Our starting design is a nanobody against a bacterial DUF4258 domain-containing protein.

The target sequence: MKPIRLTKHARGYFERRGFTVDEVETAIRSETWQSAEKGRLECAREYEFGRDWNGCRYAWKKVNPIFVEEETEIVVITVYTFYY

The starting nanobody, numbered sequentially along its chain: EVKLVESGGGLVQPGGSLRLSCAASGSISSFLVVGWYRQTPGKQRDLVADILGPDNPLYGDSVKGRFTISRDNTKNTVYLQMNSLKPEDTAVYYCYGDKISGGEYWGQGTQVTVSS

The two are predicted to dock like this:
Amino acid sequence: MKPIRLTKHARGYFERRGFTVDEVETAIRSETWQSAEKGRLECAREYEFGRDWNGCRYAWKKVNPIFVEEETEIVVITVYTFYY
Amino acid sequence: EVKLVESGGGLVQPGGSLRLSCAASGSISSFLVVGWYRQTPGKQRDLVADILGPDNPLYGDSVKGRFTISRDNTKNTVYLQMNSLKPEDTAVYYCYGDKISGGEYWGQGTQVTVSS
Repeated sequence: MKPIRLTKHARGYFERRGFTVDEVETAIRSETWQSAEKGRLECAREYEFGRDWNGCRYAWKKVNPIFVEEETEIVVITVYTFYY
Repeated sequence: EVKLVESGGGLVQPGGSLRLSCAASGSISSFLVVGWYRQTPGKQRDLVADILGPDNPLYGDSVKGRFTISRDNTKNTVYLQMNSLKPEDTAVYYCYGDKISGGEYWGQGTQVTVSS
């Protein structure tokens, strides 16, 4: 099983986008991979949330990593989140 | 071997401007992420700004609106335009790049001092 590395760019969004390393890794390990732009890969996983985020209450959070699969590791380039 | 070399640091008065440059010995286009961190004595390096690919910048909260990162692949250089400088911006500024499979690279740092 290849190790997963988040770039410093992706890590720069932890607080602004509200995701954790565990959520990113769980999505990559558990969800179907799909093609993204520029030869990259993506997947997404929904999590029950039930909390306030930026002043509004949301039931769900979707975590959507954008990554590449290298020979010896998986590299997460950025992560998007969606609240609903 | 790829090396990153910073230039453009120096002494400037509060409210002034500086432009930092970072030149790569290899092609800057081979870096997926390039950017700038800064460090004051006794503290960890903090993100100033980075840019993912050609047009996706990320700024630290304390510099947003004052600093602009740009990438010029034809000149093999990353720029940091620093405007409205404050004494709190005094630090050693490091160029940073991530080649993904080739790993992370750091420059030697350039001193920026904002003082009367």

All the structures and binding effects we'll see are computed; none is measured. The nanobody's CDR2 sits against a helix carrying the target's H9, G12, Y13 and R16, while CDR1 touches target H9 and I77. CDR3 reaches target R5, K8, E70 and V75, and the framework joins in at target K8 and R16. This design begins as the current lead, on which each step is built.

We begin with L58T, at a CDR2 leucine resting on the target's H9, G12 and Y13. Its predicted hold on the target is far looser, and no reliable pose emerges. Threonine is shorter and more polar, so it probably cannot cover that stretch of helix.

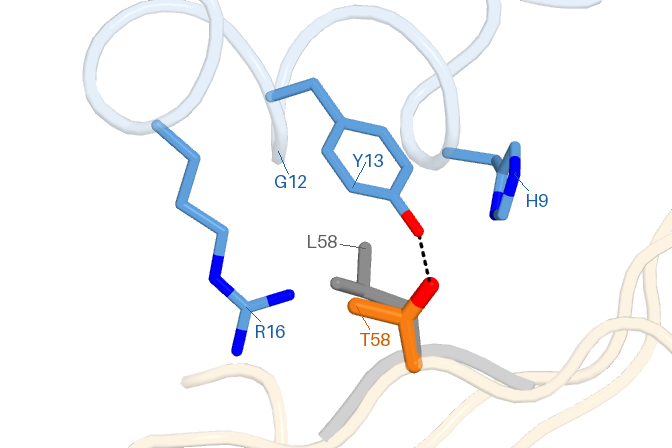
L58T beside target H9, G12, Y13 and R16, with the old side chain gray, the new one orange and the target's residues blue. Each close-up shows one of several predicted models, with close polar atoms joined by dashes; only those that persist from model to model count as bonds in the text.

Next, L58I+Y96I+S101W alters that leucine and two CDR3 residues: Y96, against target K8, and S101, against target E70. The variant is predicted to bind much worse, again with no dependable pose. Isoleucine's branching near the backbone may fit poorly at 58, but any of the three could be responsible.

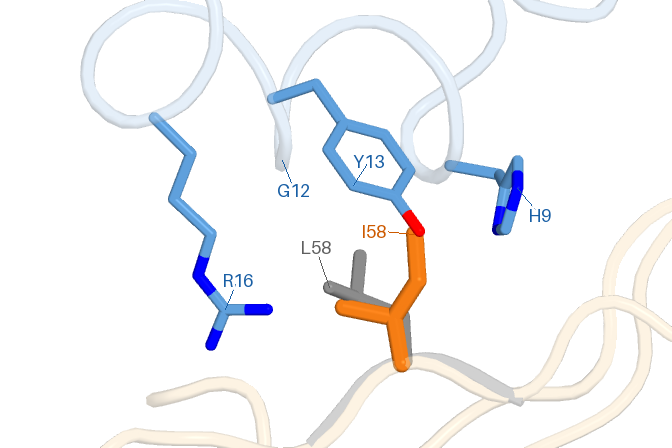
L58I near target H9, G12, Y13 and R16, with the variant laid onto the earlier design's pose.

D98E lengthens the CDR3 acid that forms a salt bridge with target R5. It produces no net change in predicted binding. The glutamate instead lies against target T7 and K8, hydrogen-bonding to the latter's backbone. Binder I100 gains target V68, while binder E104 loses its bridge to target K8. The trades seem to cancel, and we keep aspartate.

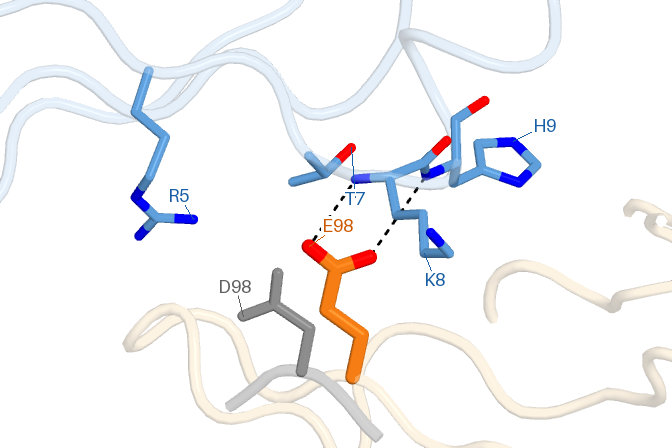
D98E with target R5, T7, K8 and H9.

I100V trims a CDR3 residue that touches target E70 and V75 and hydrogen-bonds through its backbone to target R5. Honestly, the prediction looks like a wash. Valine preserves these contacts, so the extra carbon apparently matters little. Isoleucine stays.

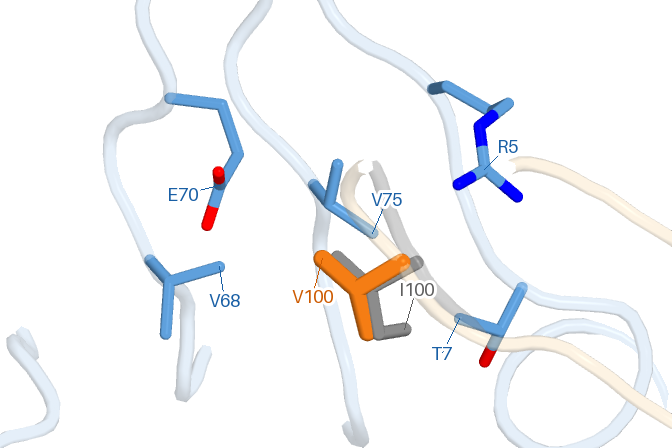
I100V with target R5, T7, V68, E70 and V75.

D50E extends the CDR2 aspartate that nestles against target H9 and hydrogen-bonds to it. This is a far weaker binder in the model, with no convincing pose. Since the charge is the same, the likely trouble is an acid too long for its space.

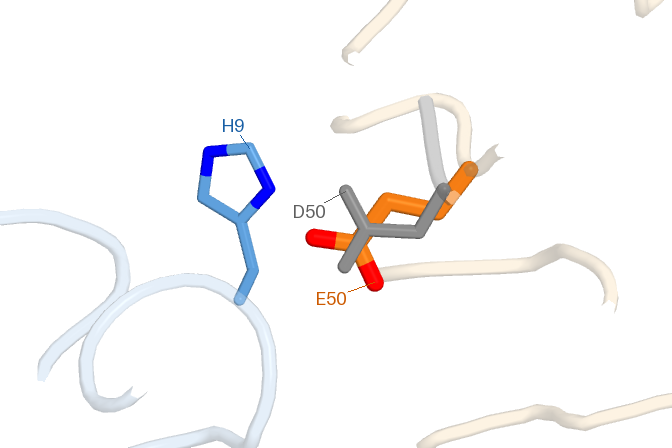
D50E beside target H9.

L32M replaces the CDR1 leucine leaning on target I77. The predicted affinity about equals the current lead's. Methionine keeps that contact, and binder I100 now reaches it too. Either hydrophobic side chain seems to serve, so the lead stands.

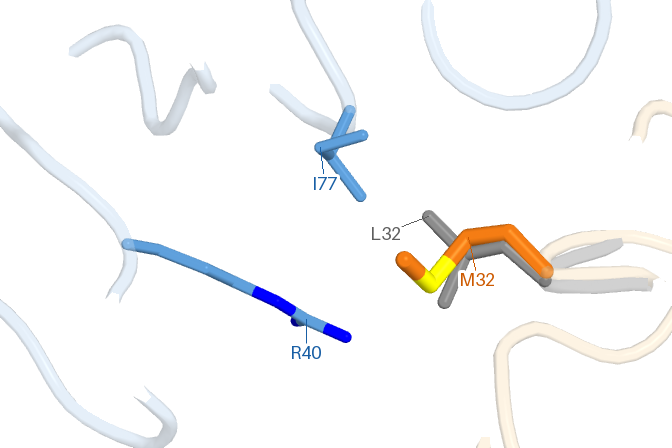
L32M with target R40 and I77.

L32I+I100S+S101G revisits the residue on target I77, along with the CDR3 pair touching target R5, E70 and V75. The computed hold is looser, and the pose is uncertain. Shrinking the CDR3 pair may remove useful packing, though we cannot separate the three changes.

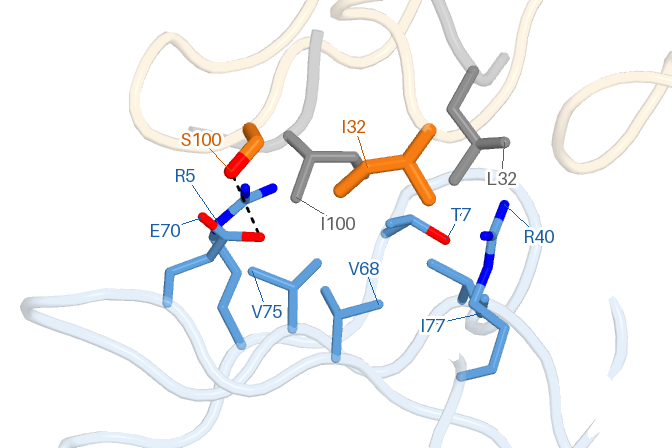
I100S and L32I with target R5, T7, R40, V68, E70, V75 and I77.

Now take L32V+G53D+N56E. L32 contacts target I77; in CDR2, G53 has no lasting partner and N56 only grazes target H9, Y13 and Y80. The variant is predicted to bind better, and becomes the current lead. V32 keeps its contact. D53 forms a salt bridge with target K38 and a backbone hydrogen bond to target R40. E56 hydrogen-bonds to target H9, T78 and Y80 and pairs with target R17, while binder P57 gains a backbone bond to target Y13. Adding acids beside basic residues plausibly helps, although the credit belongs to the set.

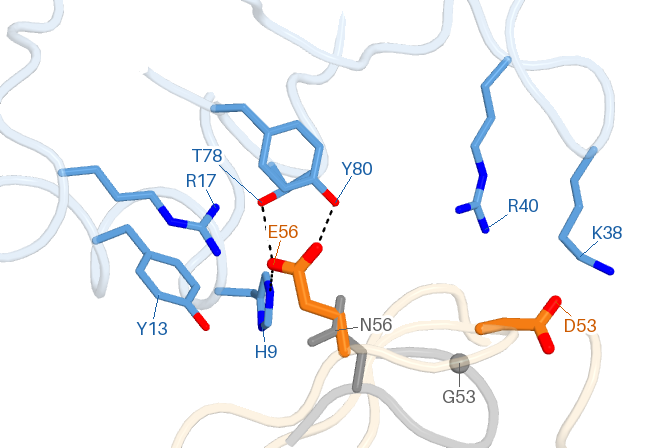
N56E and G53D with target H9, Y13, R17, K38, R40, T78 and Y80.

E56S swaps out the glutamate linking target H9, R17, T78 and Y80. It produces a loss in predicted binding. Serine merely brushes target Y13, and binder P57's backbone bond disappears. This lone change suggests that glutamate's reach and charge really contribute.

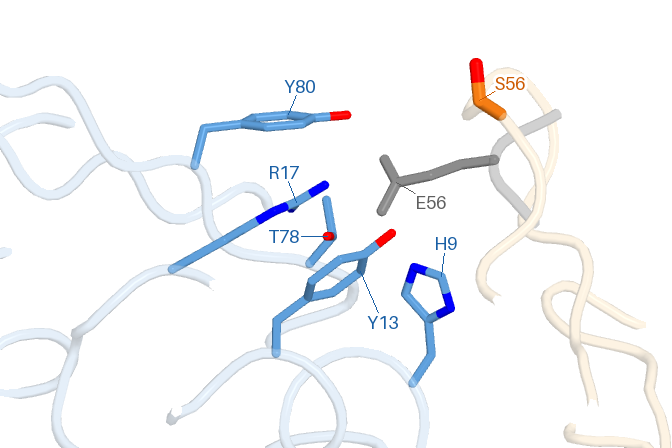
E56S with target H9, Y13, R17, T78 and Y80.

D53W+L58D+Y96Q changes the acid at target K38 and R40, the leucine along the target helix, and the tyrosine on target K8. In the model, it looks like a move backward. W53 lies against target K38 without a salt bridge, and Q96 still touches target K8. D58 bonds to target Y13 and R16, but binder E56 loses target H9 and R17. The new polar contacts apparently fail to repay what is lost.

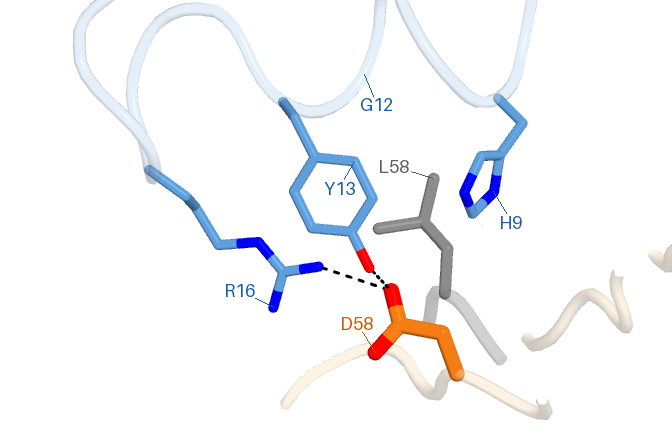
L58D with target H9, G12, Y13 and R16.

P54K replaces a CDR2 proline that rests against target K38. The result is a stronger predicted binder and our new current lead. Yet the lysine has no steady partner. Next door, binder D53 exchanges its backbone bond to target R40 for a salt bridge, while binder L58 slips off target H9. Removing proline may let the loop settle differently, but that is an inference.

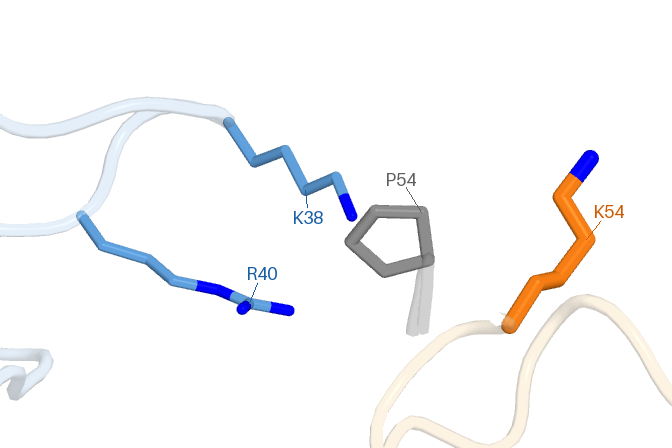
P54K with target K38 and R40.

In L52W+Y59Q+E104Y, L52 covers target H9, I77 and T78, Y59's backbone bonds to target R16, and E104 pairs with target K8. The computed affinity trails the current lead's by a wide margin. W52 and Q59 keep those partners, but Y104 only packs against target K8, and binder E56 loses target H9. Tryptophan's bulk or the missing salt bridge could outweigh a new bridge from binder K54 to target E37.

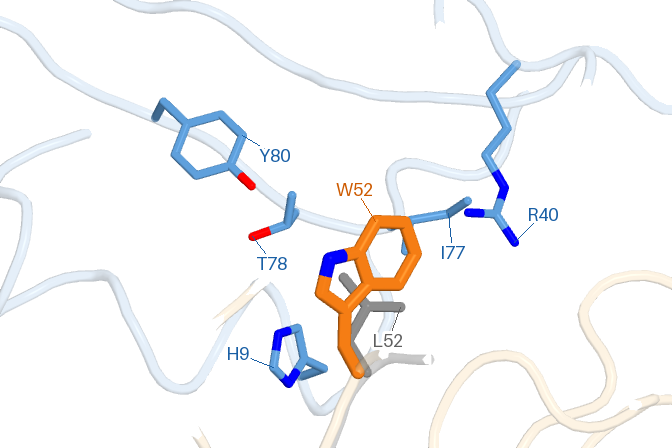
L52W with target H9, R40, I77, T78 and Y80.

P57V+L58V+S101V puts valine at three places: P57, backbone-bonded to target Y13; L58, now on target G12, Y13 and R16; and S101, skimming target E70. The predicted hold is much looser. V101 packs against target E70, but V57 loses the backbone bond and V58 retains only target Y13. Thinner coverage of the helix is a plausible cause, in keeping with the earlier replacements at 58.

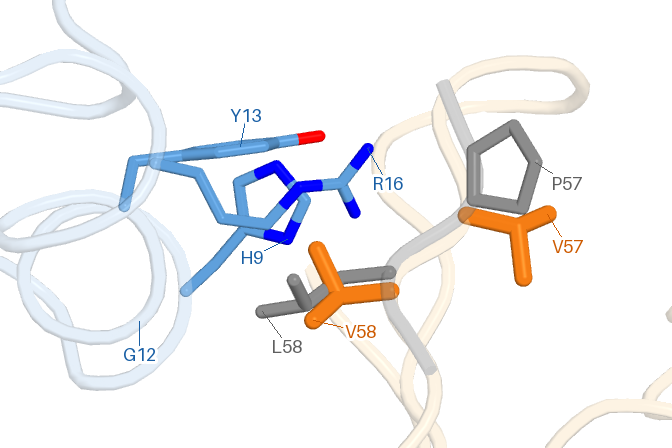
L58V and P57V with target H9, G12, Y13 and R16.

L52M returns to the leucine over target H9, I77 and T78. The variant is expected to bind no differently. Methionine, flexible and similar in size, appears to fill the same space, with the same partners. We retain leucine.

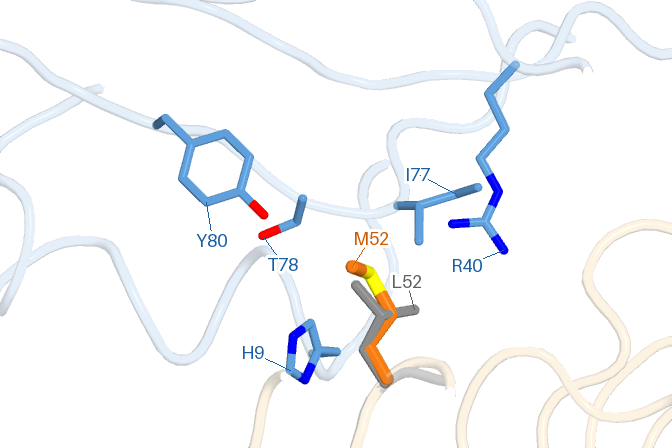
L52M with target H9, R40, I77, T78 and Y80.

K54T replaces the CDR2 lysine that lacks a stable contact. It produces a gain in predicted binding and takes over as the current lead. Threonine sits against target K38, and binder L58 regains target H9 while leaving target R16. Binder D53 gives up its bridge to target K38 but keeps the one to target R40. Proline also touched target K38, so packing alone is no explanation; perhaps threonine avoids both proline's rigidity and lysine's charge near these basic residues.

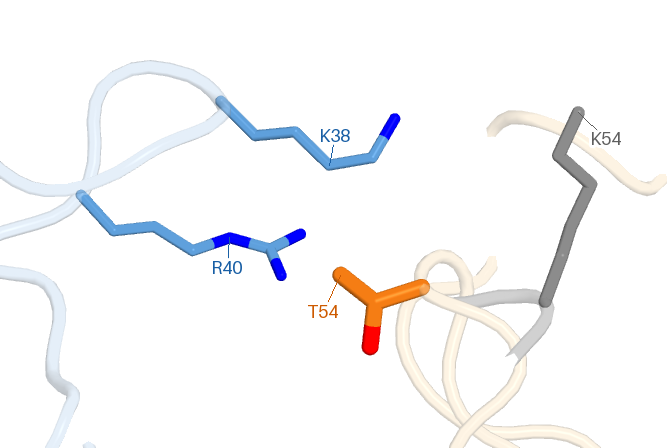
K54T with target K38 and R40, the old binder laid onto the new pose.

E56D+I100S+E104S shortens the glutamate joining target H9, R17, T78 and Y80, the isoleucine on target E70 and V75, and the acid paired with target K8. The prediction looks like a major setback, with no trustworthy pose. Each shorter side chain may fall short of its partners, but their shares are unknown.

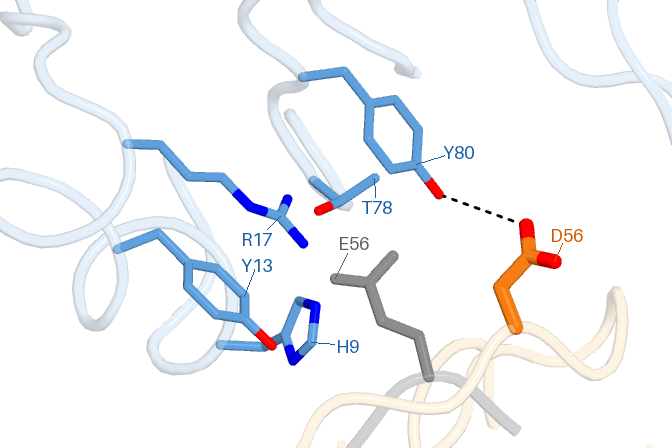
E56D with target H9, Y13, R17, T78 and Y80.

D53Y+P57R+S101T alters the aspartate paired with target R40, the proline bonded to target Y13, and the serine against target E70. This is a much weaker predicted binder. Y53 spreads over target K38, R40 and I77, and T101 hydrogen-bonds to target E70. However, the salt bridge and position 57's backbone bond vanish, and binder E56 loses target H9. Arginine may also be unwelcome near this basic surface.

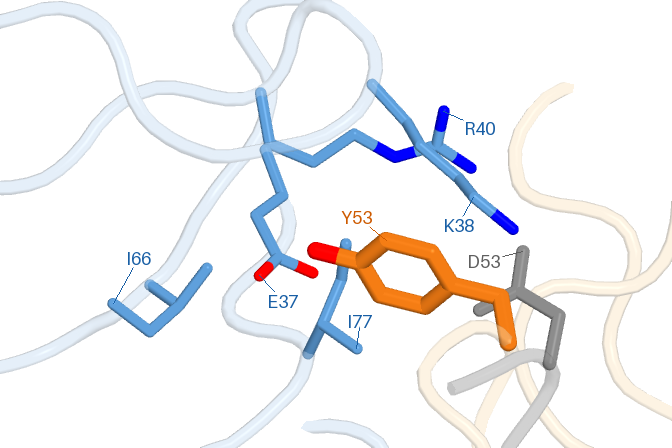
D53Y with target E37, K38, R40, I66 and I77.

The best design overall therefore carries L32V+G53D+P54T+N56E. It is predicted to bind far better than the starting nanobody, with a confidently modelled interface.

Its sequence: EVKLVESGGGLVQPGGSLRLSCAASGSISSFVVVGWYRQTPGKQRDLVADILDTDEPLYGDSVKGRFTISRDNTKNTVYLQMNSLKPEDTAVYYCYGDKISGGEYWGQGTQVTVSS

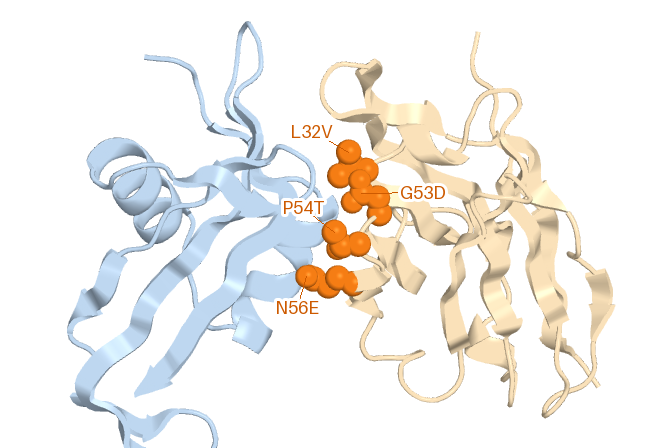
The final complex, with the target pale blue, the binder pale orange, and side chains that differ from the start as orange spheres.

So what does this target want? The predictions favor a CDR2 that meets its basic, polar face with acids of the right length: aspartate at 50 for target H9, and glutamate at 56 for target H9, R17, T78 and Y80. Aspartate at 53 suits target R40, though it is never tested alone, and threonine is the best residue tried at 54. They favor leucine at 58 against the helix, and moderate hydrophobic side chains at 32, 52 and 100, where conservative swaps are tolerated. Binder D61, D98 and E104 supply further salt bridges to target R16, R5 and K8.

The clearest things to avoid, in these predictions, are a longer acid at 50, serine at 56 and threonine at 58. Large aromatics at 52 or 53, replacing P57, and serine at 100 are also suspect, but that evidence comes only from combined changes.